Engineer: The target is a putative restriction endonuclease domain-containing protein.

Target sequence: MCAQPVPDWLIPPSRGFRAEDLDTLPDLPPHTELIDGSLVLVSPQMGFHSVVMDLLTIGLRHTVPAHYRVRREMTVTLGPRQRPEPDIMVVATEAVDNRQSTFLPDAVALAVEVVSQESMERDRHRKPQLYAQAGIPHFWRVENNDSSPVVYVYELDPAKACYVPTGIHHDRLKVEFPYPVDIDLTEVHRL

Starting minibinder sequence: GPIESVQIQFIWRIEDGGAVSVTLSMPSLDAALALARAVAQNQAPGRVPEVTESEDEIVYRFDPDDLEIRLLAIRIREFYSPR

Co-folded model of the target and the binder:
Amino acid sequence: MCAQPVPDWLIPPSRGFRAEDLDTLPDLPPHTELIDGSLVLVSPQMGFHSVVMDLLTIGLRHTVPAHYRVRREMTVTLGPRQRPEPDIMVVATEAVDNRQSTFLPDAVALAVEVVSQESMERDRHRKPQLYAQAGIPHFWRVENNDSSPVVYVYELDPAKACYVPTGIHHDRLKVEFPYPVDIDLTEVHRL
Amino acid sequence: GPIESVQIQFIWRIEDGGAVSVTLSMPSLDAALALARAVAQNQAPGRVPEVTESEDEIVYRFDPDDLEIRLLAIRIREFYSPR
């Protein structure tokens, strides 16, 4: 039997992986992230994640002003070794180009992570640190509480380059930033 | 509780003296355990993976220098080539 070549994504270059490698590595599985030079190949998402993605994307688009756009499942390139993929982003309209494969952090007003049951604890903490250090002003973390979403809302403290919690939302997510948003979280049960 | 997640990590040393990983999350628990077992069977004598277990997750960490990488590539292709 002929030996099959090792996938290029299994073996890093001697200096490690870089953000641009996500565009050029052959056969790279979809939704692969680069965090601190390490590749994270994601597991299949559970139904909760899928339904919450729909709920939040629709809700964010409902009131989105013309200078913002809502995007999902696209990477943000934070640095040469940092290219995570937020589940949902609110981005500046002028940064949208249909040929792009990634955003830069200056374009991102909000990053949203819907935590899966199998997410690694280090990645759950590391990704928000990276977003804050990159200056992304708003961050949401969505947890599964017995099939109901709980949304933890954070604001950037730019002096400390870290997130400060500003709210925990059950049943209804009503916030003013990055723009007025009012989402009935109980709608998850009807989707 | 029951184990709901199995992750397989390959830990590489890079030239600056640091380490990076390639982490695989598998589409099913059975597939993940089968791959972890297959990878473990390709280790050099006397070497074992580092295994950590939390409430519902197991992580297998392999050093690729302990593996016959060509045999591993064949097995990985079988798992990442969906039908």

Analyst: All structures and binding effects here are computed predictions that experiments would have to confirm.

Engineer: Which direction does affinity move with W12I+S21L in the binder?

Analyst: Sharply downward, in the prediction. In the starting design, W12 on strand 1 lies against target L10, I11 and P12 and hydrogen-bonds to the L10 backbone. Binder S21 on strand 2 hydrogen-bonds to target S38 and L39. The variant cannot be placed reliably. Losing the broad ring or the hydroxyl could be responsible, but the pair doesn't separate them.

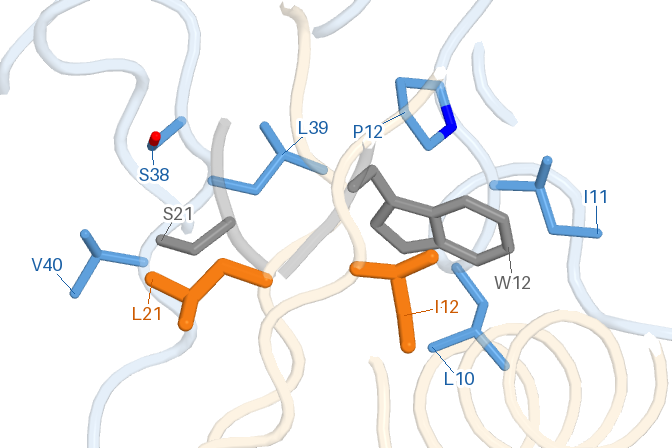
W12I+S21L near target L10, I11, P12 and S38, with old side chains gray, new ones orange and target residues blue. In every panel, a dashed line is a polar contact in that particular model; only those that persist from model to model count as bonds in the text.

Engineer: What happens to binding if we go with W12L+I76L?

Analyst: Predicted binding gets much weaker, with no dependable bound structure. Binder I76 on strand 5 originally touches target W9 and L10. Leucine keeps both positions hydrophobic, so shape and size probably matter, though either replacement could cause the loss.

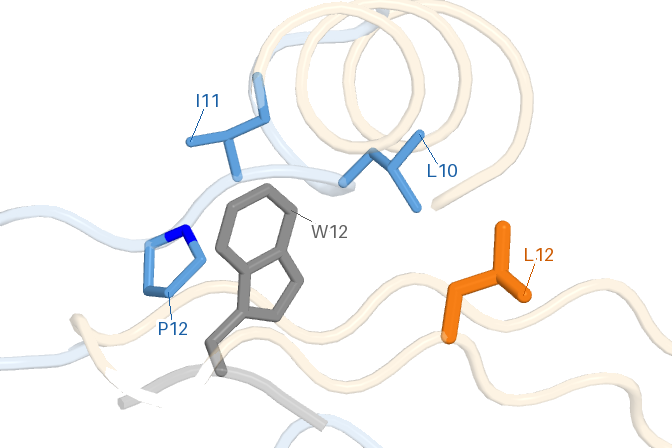
W12L beside target L10, I11 and P12.

Engineer: Is binding lower or higher after S25N+R77L?

Analyst: Lower, as modelled. On strand 2, binder N25 keeps its backbone pairing with target L41, adds a side-chain hydrogen bond to that backbone and touches target E118. On strand 5, binder L77 trades arginine's hydrogen bond to the target P5 backbone for contact with W9. The binder shifts, losing its I69 contact with target V6.

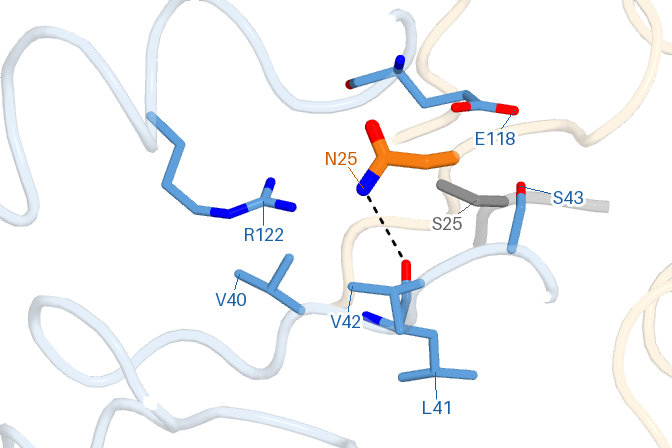
S25N near target L41, S43 and E118.

Engineer: Should I74V+R77L be considered a gain-of-binding variant?

Analyst: No, it is predicted to lose binding. Binder I74 on strand 5 only grazes target Q4, whereas V74 meets target V6, and L77 again meets target W9. The binder shifts, and its Q7 and T23 leave target M120. R77L is the shared suspect in these two designs, though neither isolates it.

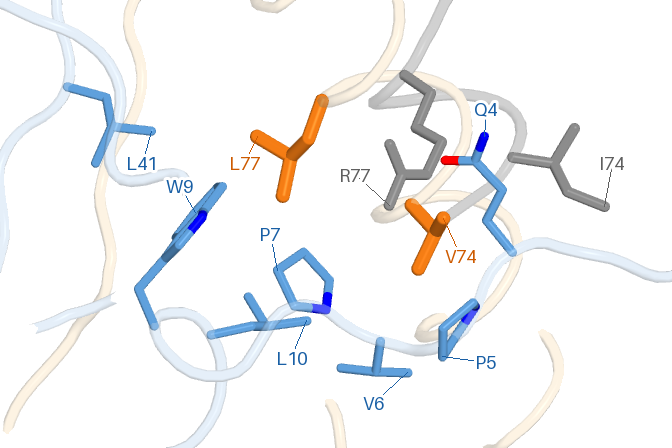
I74V+R77L near target Q4, P5, V6 and W9.

Engineer: Which way does affinity move with R77M alone?

Analyst: Downward, by the prediction, and no trustworthy pose emerges. Like leucine, methionine has no side-chain donor for the target P5 backbone, which suggests that arginine's hydrogen bond helps hold the starting arrangement.

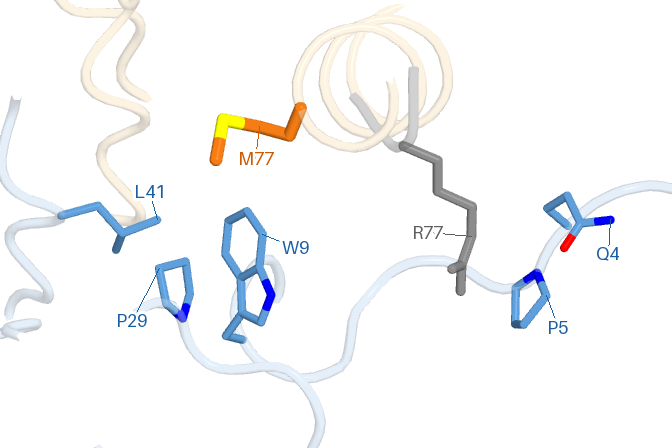
R77M near target P5 and W9.

Engineer: What happens to binding with S25R?

Analyst: Nothing really; predicted binding is roughly unchanged. Binder R25 keeps the backbone pairing with target L41 and lies along V40 and V42. Meanwhile, binder W12 and T23 lose their packing against target L10 and M120 respectively, perhaps cancelling the gain.

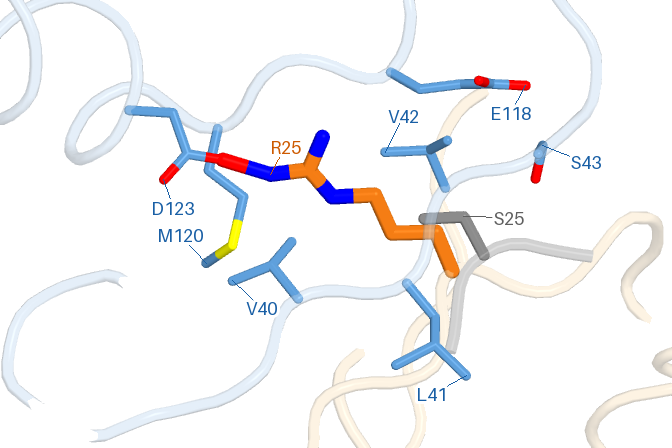
S25R beside target V40, L41 and V42.

Engineer: Is binding lower or higher after S25M+R70L?

Analyst: Neither; it is computed to be essentially the same. Binder M25 still pairs with target L41 and adds contacts with V42 and E118. In a binder loop, R70 only brushes target A3, while L70 reaches target L10. The pose moves and binder I76 leaves target W9 and L10, so hydrophobic contacts seem merely redistributed. The starting design remains the running best.

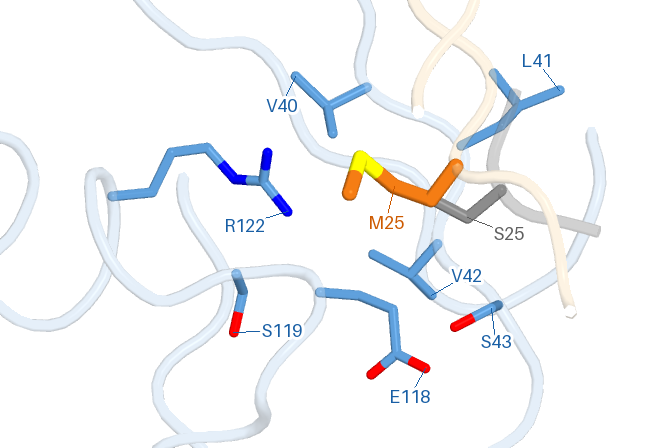
S25M near target L41, V42 and E118.

Engineer: Should L24M+D65R be considered a gain-of-binding variant?

Analyst: Yes, the predicted gain is large, and it becomes the running best. On strand 2, binder L24 touches target L41, while M24 reaches both L41 and W9. Methionine's longer, flexible chain plausibly bridges these hydrophobic residues. Binder position 65, in a loop, has no lasting contact before or after, but its charge reversal could contribute, so neither replacement gets sole credit.

The binder also shifts. Its V22 gains target L39, its V39 gains target V6, and its S25 hydrogen-bonds to target S43 while giving up the L41 pairing. Binder W12 loses its hydrogen bond but stays packed.

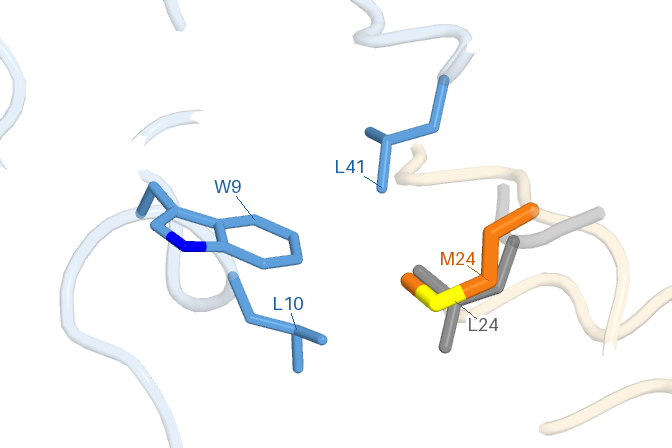
L24M beside target W9, L10 and L41.

Engineer: With L24M+D65R carried forward, which direction does affinity move with E4N?

Analyst: Nowhere; the predicted affinity stays put. Binder E4 on strand 1 has no stable partner, while N4 hydrogen-bonds to target E118. That bond may do little more than replace bonds to water, and the replacement is not kept.

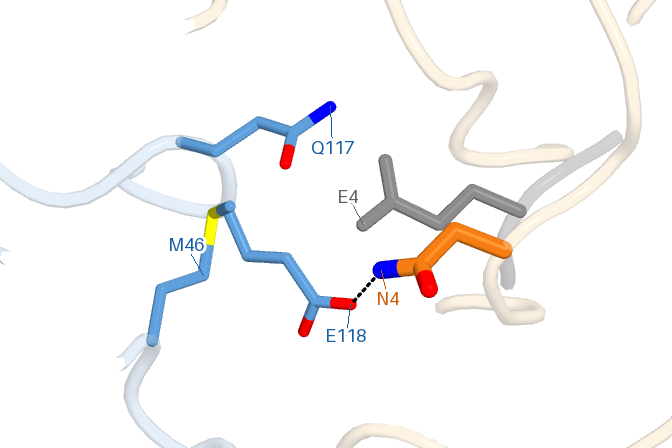
E4N near target M46, Q117 and E118.

Engineer: What happens to binding if we go with W12E?

Analyst: It gets far weaker in the prediction, which yields no reliable pose. This design isolates binder W12, whose ring covers target L10, I11 and P12. A smaller, charged glutamate probably suits that nonpolar patch poorly. The earlier isoleucine and leucine designs also fit a need for a broad ring.

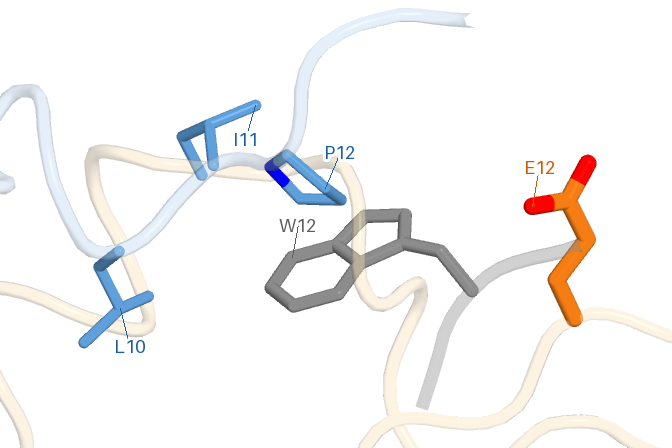
W12E beside target L10, I11 and P12.

Engineer: Is binding lower or higher after R75P?

Analyst: Neither; modelled binding is essentially the same, and the running best stands. Binder position 75 on strand 5 makes no persistent target contact with either residue. Proline often disrupts strands, but no binding penalty shows here.

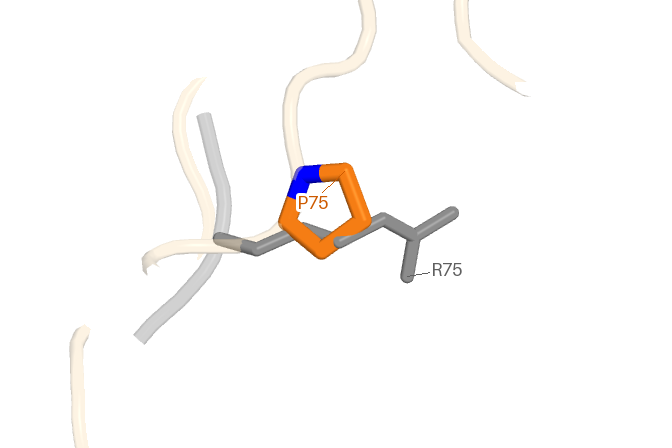
R75P, with no target residue close enough to draw.

Engineer: Does S81K count as a gain-of-binding variant?

Analyst: Yes, it gains predicted binding and joins L24M+D65R in the running best. Neither residue at this binder loop position holds onto the target, so direct contacts don't explain the gain. Elsewhere, binder W12 recovers its hydrogen bond to target L10, binder R70 bonds to the target P12 backbone, and binder S25 settles against target S43. Binder I14 draws back from target R15 and G16. The benefit may be indirect.

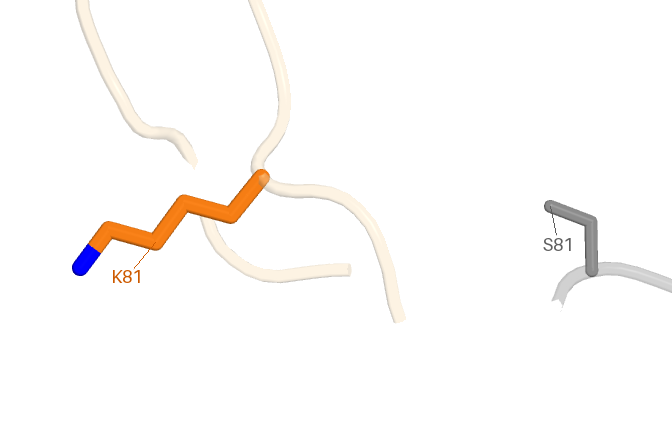
S81K, with no target residue near enough to show.

Engineer: From there, which direction does affinity move with I14L?

Analyst: It stays put, as computed, so I14 stays. This strand 1 binder residue only skims the target loop from P13 to G16. Leucine rests against target R15 and G16, and binder E15 gains a salt bridge with R15. Closer contact with this loop apparently adds little.

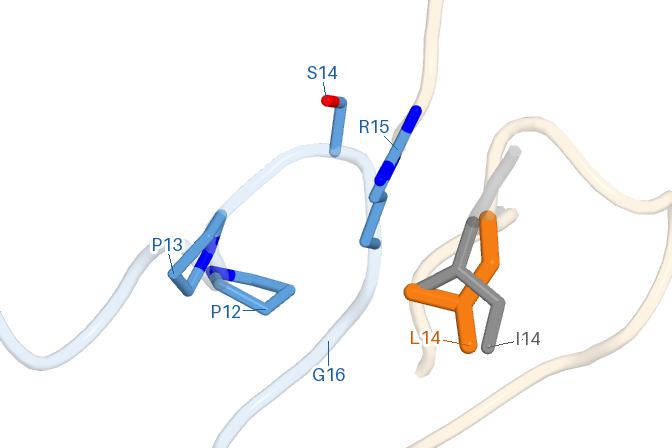
I14L near target P13, S14, R15 and G16.

Engineer: What happens to binding with F10V+Y80Q?

Analyst: It is predicted to weaken. On strand 1, binder V10 touches target L10, as F10 does. On strand 5, binder Q80 loses tyrosine's faint contact with target Q117. Binder W12 also stops packing against target L10, and binder R70 lets go of target P12. The smaller valine may support its neighbours less well, but Y80Q could share the blame.

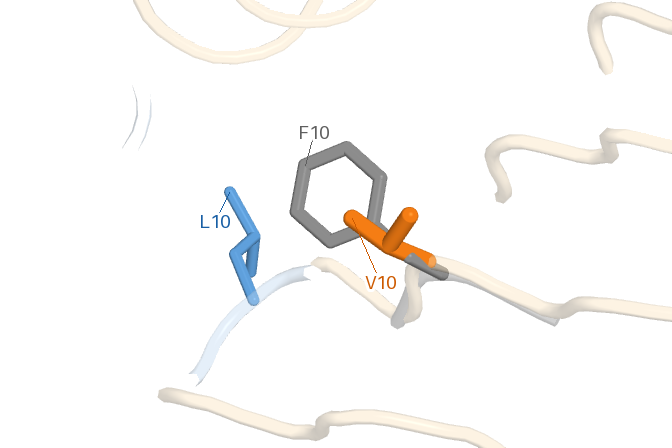
F10V beside target L10.

Engineer: Is binding lower or higher after S21D+P82D?

Analyst: Neither, in the prediction, and the pair is not kept. Binder D21 preserves serine's hydrogen bonds with target S38 and L39, so another small polar residue seems to fit. Binder D82, in a loop, loses proline's marginal contact with target Q117. New hydrogen bonds from binder Y80 and R83 to target Q117, and from binder Q7 to target E118, bring no net gain.

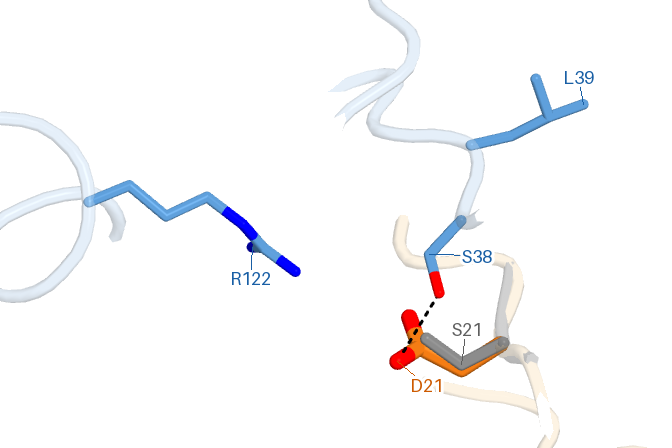
S21D near target S38, L39 and R122.

Engineer: Should I14L+N42Q be considered a gain-of-binding variant?

Analyst: No, the expected effect is neutral, leaving the running best unchanged. Binder L14 again meets target R15 and G16. On helix 1, binder Q42 touches target V6 just as N42 does, so the longer amide seems to offer nothing extra.

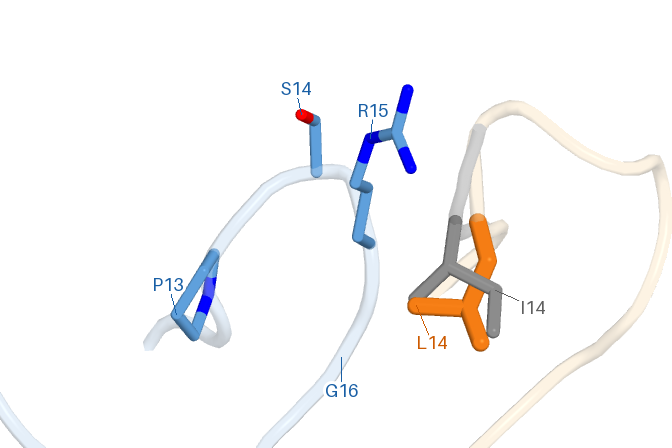
I14L beside target S14, R15 and G16.

Engineer: Which direction does affinity move with G1L?

Analyst: Downward, as modelled. Neither residue at the binder's N terminus engages the target steadily. Binder I14 and A38 gain contacts with target G16 and Q4 respectively, but binder S25 loses a hydrogen bond to target E118, and binder R70 loses its hold on target P12. The contacts don't show how the replacement causes this.

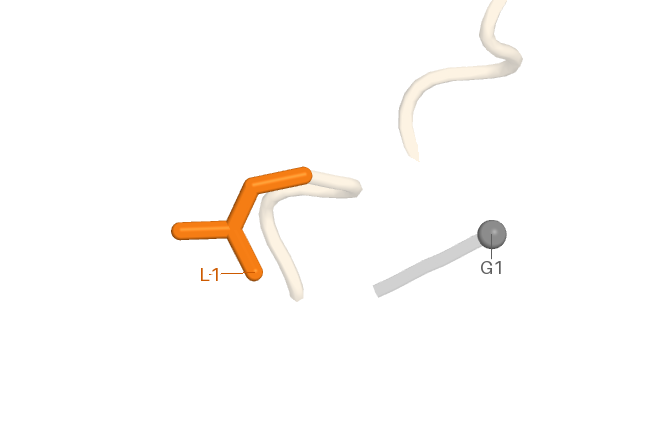
G1L, with no target residue within drawing distance.

Engineer: Which design is best overall?

Analyst: L24M+D65R+S81K, which has a confidently modelled interface and is predicted to bind far better than the start.

Final sequence: GPIESVQIQFIWRIEDGGAVSVTMSMPSLDAALALARAVAQNQAPGRVPEVTESEDEIVYRFDPRDLEIRLLAIRIREFYKPR

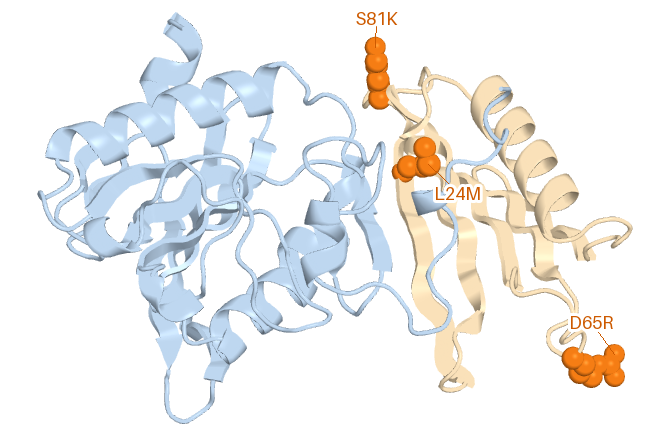
The final complex, with the target pale blue, the binder pale orange and the L24M+D65R+S81K side chains as orange spheres.

Engineer: What does this target want from a binder?

Analyst: The predictions favor a paired strand beside a well-covered hydrophobic patch. Binder S21 and T23 pair through their backbones with target L39 and L41, and a small polar side chain at 21 bonds to target S38. Binder F10, W12, V20 and V22 cover the surface around target W9, L10, I11 and P12, with tryptophan at 12 the clearest preference. Methionine at binder 24 spans target W9 and L41, although its benefit appears only together with D65R.

Lysine is favored at binder 81, probably indirectly. The hydrogen bond from binder R70 to the target P12 backbone appears with it and disappears in two weaker designs, so it looks worth preserving. Binder positions 4, 14, 25 and 75 tolerate some change, but added contacts at the first three bring no predicted gain.

The predictions disfavor smaller or charged residues at binder 12, the F10V+Y80Q pair, leucine at position 1 and, at least in the starting pose, hydrophobic replacements for R77.